Q: The target is a thiol-disulfide oxidoreductase DCC family protein from a Bacteroidota bacterium.

Target sequence: MAKIIKLKKNMVEDLTSPVVLYDGVCNFCNVLVNFIIRRDKQKMILFAPIQSREARMLLRSLDEPFVSLNTVYLIEDKKVYKRSTAVFKTIALLPYPWKIISYLSILPVNFTDSIYKIIAKHRYRLFGKKDEVVKPDEAVKERFITPG

Starting binder: MFEEFKKIFKKLHDVFNSPDFKKFNDVRIEFLKEYEKNIDKDKEKALEIFDEFLENLMSLINKYYDKYKDDPDFKKIEEALDELFELRKKLHQ

Computed backbone of the complex, before any changes:
């Protein structure tokens, strides 16, 4: 079961749960985060907005100093995964039948990243403009990394 | 919106004139130039330019973090980034 983890100076060494970093103003990202939260029955996965200081510190400590707002990140086992790879590896943590979607990762990463970039570029046209950041209710608030 | 950027950057006037933070100022100048060209013509492009500026600023902050993390002027740049992300939320509403 994932716990709320307050990120501190030694956060990489203390991090035991996978963390998804996402763009909080992106409606596509909010839909994806909500989908994952509802299907992660073991409550394994934590989430943080990419713009947060905690996310930036985490990426910096793992030798990822450049931060892209168009990129979804997964941090798992002290490794950083990006774009389509991050999405597929996150879905692979879900139970069946949802895990089956992660098998699309057998396709070449250049191809799946190209599709990812197209979706990310057109996200407002595909998913609308006036969306709010996912507002945690009390049932899902524990899944988000909060400032200490 | 252009005025809100000016307010944030005005707080950093002395910081941006410091030789230590010239690269940060260069990113700011390029952003203001490209944003002004596009804001009246293509708001979607202007928002992309703003996001690119934020990405470049974050990258510089991460690159120079160990060198300047205790510098009060660097902390002002970090605070300005937080303010810019709050402005970004308003622009996407």
């Amino acid at each position: 079961m994932a716990k709320i983890i307050k990120l501190k100076k030694n956060m990489v060494e203390d991090l035991t749960s996978p963390v998804v970093l996402y763009d909080g103003v992106c409606n596509f990202c909010n839909v994806l985060v909500n989908f994952i939260i509802r299907r992660d029955k073991q409550k394994m996965i934590l989430f943080a907005p990419i713009q947060s200081r905690e996310a930036r510190m985490l990426l910096r400590s793992l030798d990822e100093p450049f931060v892209s707002l168009n990129t979804v990140y997964l941090i798992e086992d002290k490794k950083v995964y990006k774009r389509s790879t991050a999405v597929f590896k996150t879905i692979a943590l879900l139970p069946y039948p949802w895990k089956i979607i992660s098998y699309l990762s057998i396709l070449p990463v250049n191809f799946t990243d190209s599709i990812y970039k197209i979706i990310a570029k057109h996200r407002y046209r595909l998913f609308g403009k006036k969306d709010e950041v996912v507002k945690p209710d009390e049932a899902v608030k524990e899944r988000f990394i909060t400032p200490g | 919106m252009f005025e809100e950027f000016k307010k944030i950057f005005k707080k950093l006037h002395d910081v941006f004139n410091s030789p230590d933070f010239k690269k940060f100022n260069d990113v700011r100048i390029e952003f203001l130039k490209e944003y002004e060209k596009n804001i009246d013509k293509d708001k979607e492009k202007a928002l992309e330019i703003f996001d690119e500026f934020l990405e470049n600023l974050m990258s510089l902050i991460n690159k120079y973090y160990d060198k300047y993390k205790d510098d009060p002027d660097f902390k002002k740049i970090e605070e300005a980034l937080d303010e810019l992300f709050e402005l970004r939320k308003k622009l996407h509403q």

A: All structures and changes in binding discussed here are computed predictions, not measurements.

Q: What does A46M/K63L/E79D do to the starting binder?

A: The modelled interaction gets stronger, and this mutant becomes the baseline. On binder helix 4, E79 only grazes target R53, whereas the shorter D79 forms a salt bridge with it. On helix 3, L63 comes just within reach of target P65, position 46 still has no lasting contact, and E55 stops resting against target F66. The salt bridge is a plausible source of the gain, but the substitutions arrive together.

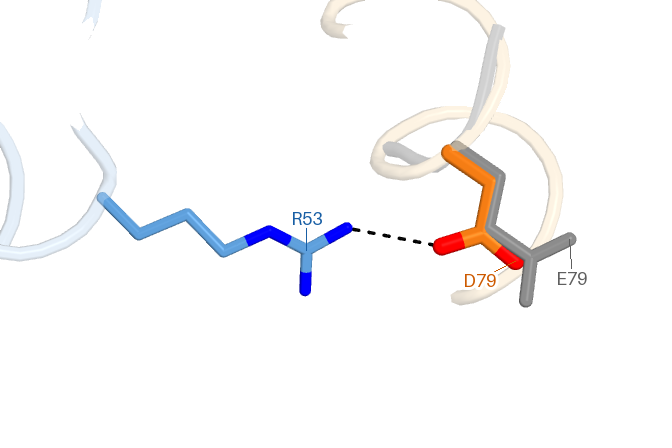
Binder substitution E79D beside target R53, with the old side chain in gray, the new one in orange and the target in blue. Only one of the repeated predictions is pictured each time, with dashes for its possible hydrogen bonds; the text follows the consensus of the predictions, so the two can differ.

Q: What about D51K/R88V/K89A on that baseline?

A: It is strongly disfavored by the calculation, which cannot place the binder reliably. In the baseline, binder D51 lies against target L69, binder R88 pairs with target D23 while near target R123, and binder K89 brushes target V25 and Q51. Reversing one charge and removing others could upset several of these contacts.

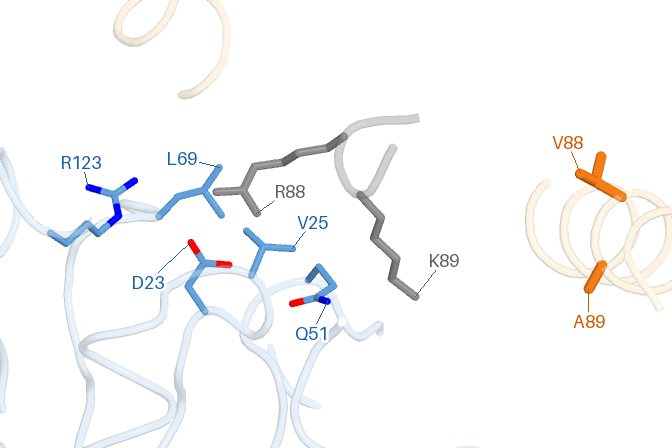
R88V and K89A laid onto the baseline pose, near target D23, V25, Q51, L69 and R123.

Q: How does L54A/N62D/H92N fare?

A: The modelled interaction gets much weaker, with no dependable binding arrangement. Binder L54 normally covers target L69, and H92, in the binder's tail, meets target V25 and Y124, so smaller residues probably give up packing. Binder N62 hydrogen bonds to target R60 and the backbone of P65, and aspartate lacks the amide that can donate to a backbone carbonyl.

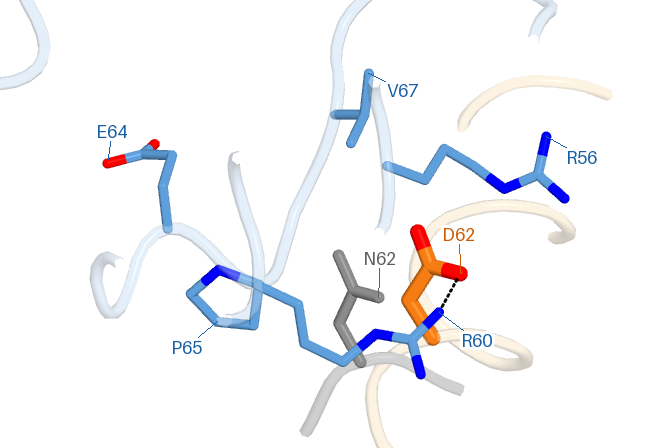
N62D among target R56, R60, E64, P65 and V67.

Q: And L81F/D82E/F85W, all on helix 4?

A: The calculation disfavors it heavily and leaves the binder's position uncertain. In the baseline, binder L81 leans on target R56, binder D82 forms salt bridges with target R53 and R56, and binder F85 fits against target Q51 and L69. Each substitution keeps the general chemistry but adds bulk, so crowding is a reasonable guess.

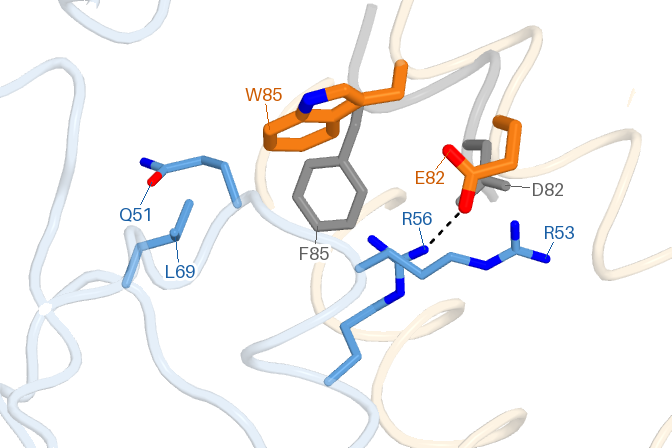
F85W and D82E with target Q51, R53, R56 and L69.

Q: What happens with E55M/E78T/L81I?

A: Predicted binding is far weaker, and no trustworthy complex emerges. Binder E55 lies along target S68 and L69 and hydrogen bonds to the L69 backbone, a bond methionine is poorly equipped to keep. Binder E78 hardly reaches target R53, while a branched isoleucine at 81 might sit differently against target R56. Their separate effects are unknown.

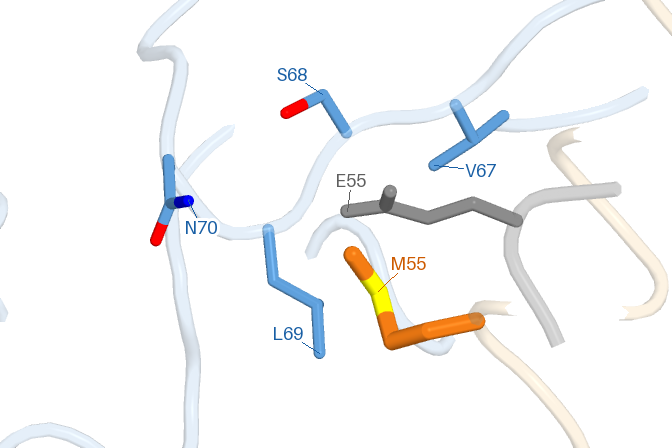
E55M beside target V67, S68, L69 and N70.

Q: What is the result for L54M/N62E/Q93L?

A: The modelled interaction gets weaker. Binder E62 gains a salt bridge with target R60 and stays against P65, but loses the asparagine's hydrogen bond to the P65 backbone. Binder M54 only skims target L69, where leucine sits snugly, and position 93 has no stable contact either way. The new charge pair apparently does not repay the lost fit.

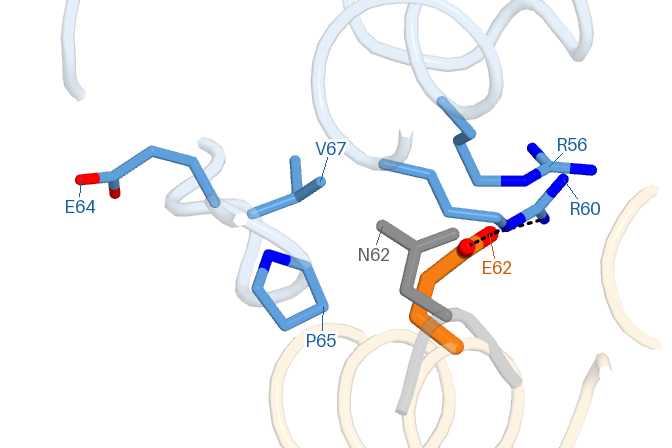
N62E with target R56, R60, E64, P65 and V67.

Q: How about D79W/R88H/Q93K?

A: This mutant is sharply disfavored by the calculation, and its placement is unreliable. It removes the charges behind the salt bridges from binder D79 to target R53 and from binder R88 to target D23, which may explain the drop. Binder Q93 has no regular partner to lose.

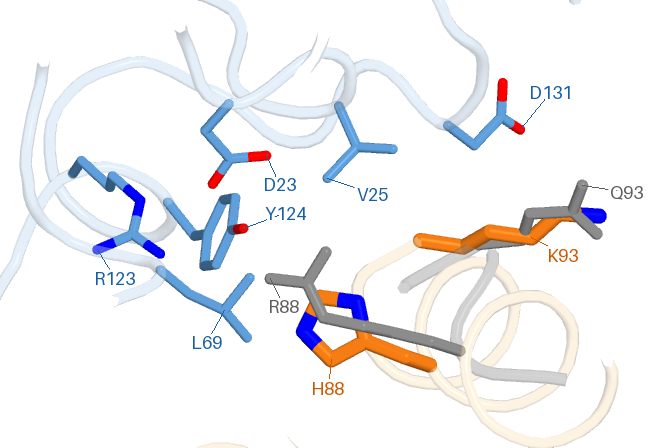
R88H and Q93K with target D23, V25, L69, R123, Y124 and D131.

Q: What does K89A do alone?

A: It strengthens the modelled interaction and joins the baseline. The lysine, near the end of helix 4, makes only glancing contact with target V25 and Q51. Alanine settles against target D131, and backbone hydrogen bonds now link binder A89 and L91 to target K129. A small side chain seems to let this target loop approach.

The gain comes even though binder R88 loses its salt bridge to target D23 and sits near the like-charged K129, and binder H92 leaves target V25. In hindsight, D51K/R88V/K89A probably suffers from one or both of its other substitutions.

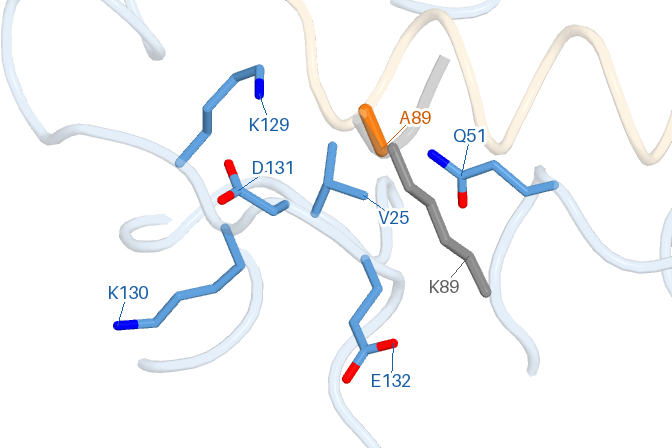
K89A with target V25, Q51 and the loop from K129 to E132.

Q: What comes of S59M/L63A/E78D?

A: A much weaker modelled interaction, without a credible docked structure. In the current baseline, binder S59 touches target F66 and hydrogen bonds to the V67 backbone, while binder L63 covers target P65 and F66. Methionine removes the hydroxyl and alanine most of the nonpolar surface, so the hold on this loop may suffer. Binder E78 is only at the fringe of target R53 and R56.

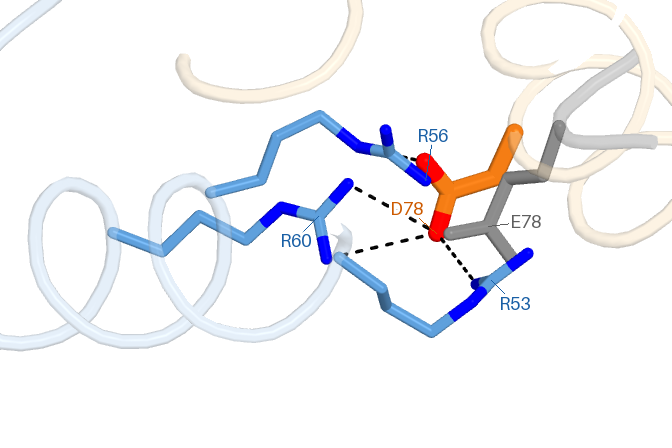
E78D near target R53, R56 and R60.

Q: And E55L/S59L/N62Q, along helix 3?

A: The calculation strongly disfavors it and settles on no clear arrangement. Binder E55, S59 and N62 hydrogen bond to the target backbone at L69, V67 and R56, respectively. Leucine side chains cannot make such bonds, and glutamine holds its amide farther out, so this polar network is probably disrupted.

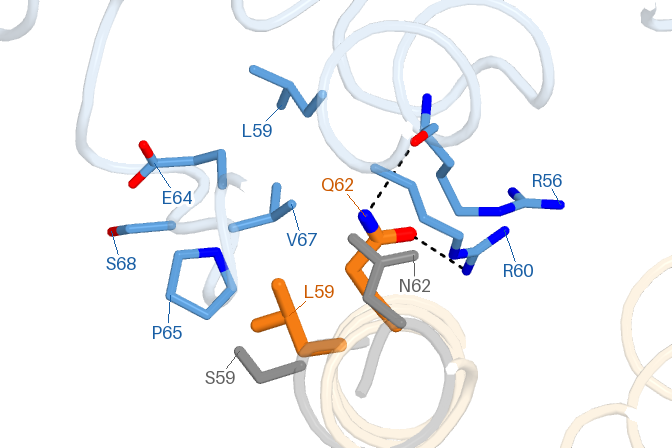
N62Q and S59L facing target residues including R56, R60, P65, V67 and S68.

Q: Where does E48T/Y65M/D82H land?

A: Far below the baseline in predicted binding, with the complex too uncertain to read. Histidine takes away the negative charge that binder D82 offers target R53 and R56, a likely cost. The mutant also loses the ring of binder Y65, which rests on target R60, and alters binder E48, which scarcely meets target K121.

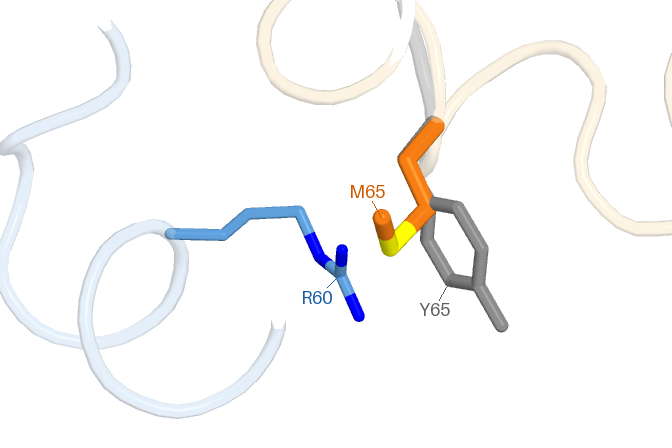
Y65M laid onto the baseline pose beside target R60.

Q: What about E55S/F85N/A89P?

A: The modelled interaction weakens. Binder S55 keeps the hydrogen bond to the target L69 backbone but not the packing on S68 and L69, and binder N85 retains target Q51 while losing L69. Binder P89 touches target V25, D131 and E132, yet the backbone bonds from binder positions 89 and 91 to target K129 disappear. Binder R88 regains target D23 and reaches L69, evidently without making up the difference.

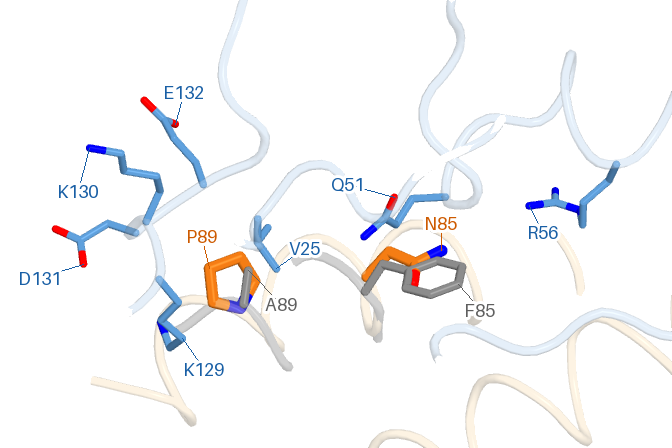
A89P and F85N with target V25, Q51, R56 and K129 through E132.

Q: How does S18K/R28K/E55D compare?

A: It is favored by the calculation and becomes the baseline. Binder D55 keeps the bond to the target L69 backbone and adds a hydrogen bond to S68. Binder M58 now also contacts target I50 and S68, and binder N62 lies against target R56, although binder positions 51 and 55 no longer pack against L69. The shorter acid may seat helix 3 more closely. Binder positions 18, in a loop, and 28, on helix 2, make no persistent target contact, so E55D is the likeliest contributor, though it is not isolated.

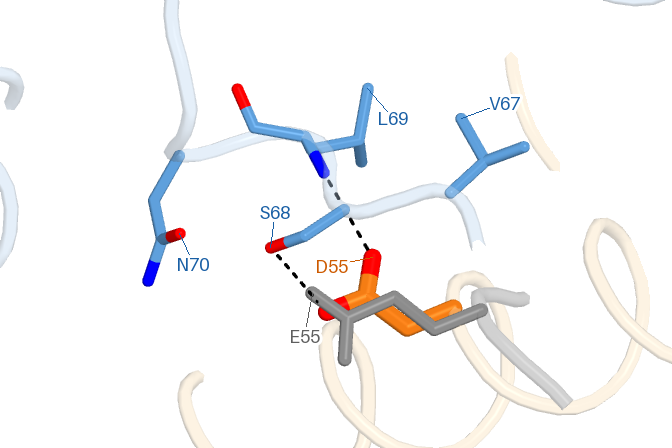
E55D beside target V67, S68, L69 and N70.

Q: What does D55S do by itself?

A: The modelled interaction gets much weaker. Serine still bonds to the target L69 backbone, but loses both the hydrogen bond and the packing with S68. Binder M58 slips off target I50 and S68, and binder N62 loses its bond to the target P65 backbone, while binder D51 returns to L69. Aspartate thus appears to support the fit of its neighbors along the helix.

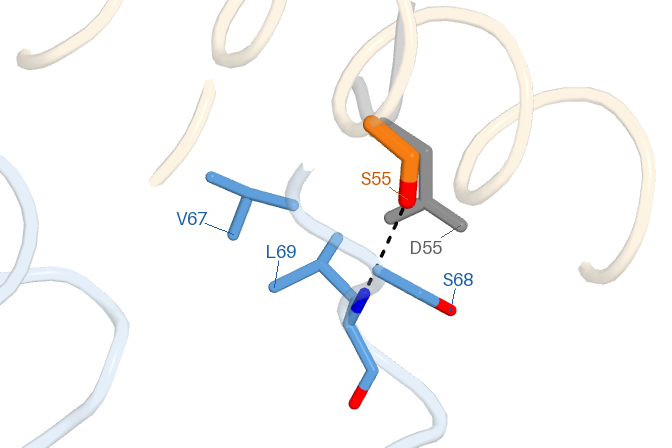
D55S with target V67, S68 and L69.

Q: And E4K/L63I/D79K?

A: The calculation disfavors it by a wide margin. Binder I63 contacts target P65 and F66 as leucine does, and position 4, on helix 1, stays out of the interface. Binder K79 loses the salt bridge and puts a positive charge near target R53, making it the main suspect. Elsewhere, binder M58 loses target I50 and S68, and binder R88 pairs with target D23 again.

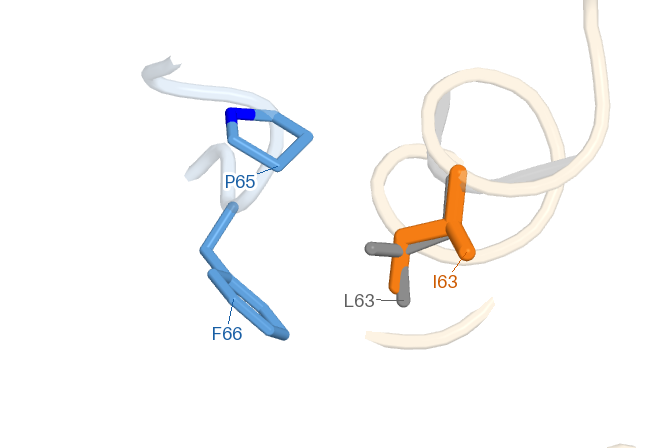
L63I against target P65 and F66.

Q: What happens with D55S/F85N/A89F?

A: Predicted binding becomes far weaker. Binder S55 and M58 both lose target S68. Binder N85 gains a hydrogen bond to the target Q51 backbone but gives up L69, and binder F89 rests on target V25 instead of engaging K129 and D131. D55S causes a large drop alone, so the cost of the others is unclear.

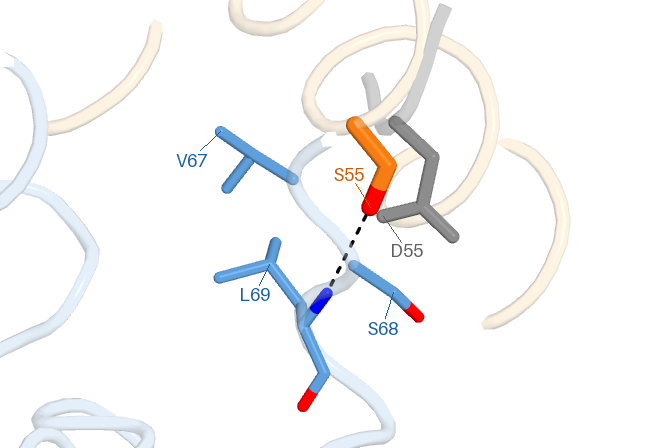
D55S in the triple mutant, with target V67, S68 and L69.

Q: Which design is best overall?

A: The one carrying S18K/R28K/A46M/E55D/K63L/E79D/K89A. Its modelled interaction is far stronger than the starting binder's, and its interface is predicted with confidence.

Final sequence: MFEEFKKIFKKLHDVFNKPDFKKFNDVKIEFLKEYEKNIDKDKEKMLEIFDEFLDNLMSLINLYYDKYKDDPDFKKIEDALDELFELRAKLHQ

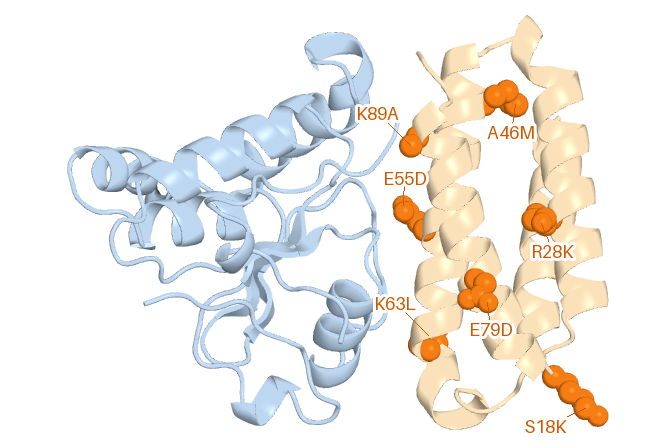
The whole final complex, with the target in pale blue, the binder in pale orange and side chains that differ from the start as orange spheres.

Q: What does this target want from a binder?

A: The predictions favor a helix 3 that follows the target loop from P65 to L69 with short polar side chains: D55, S59 and N62, all bonding to target backbone. Around them, binder L54, M58 and L63 supply nonpolar packing, and Y65 rests on target R60. On helix 4, they favor aspartates at 79 and 82 facing the target's R53 and R56 patch, leucine at 81, phenylalanine at 85 against target Q51 and L69, and a small alanine at 89 beside target K129 and D131.

The evidence is cleanest for aspartate over serine at 55 and alanine over lysine at 89, since the rest comes from combined substitutions and contacts. The calculation disfavors mutants that make helix 3's hydrogen bonding residues nonpolar, remove the acids at 79 or 82, enlarge 81, 82 and 85 together, or trim the side chains at 54 and 85 that cover target L69.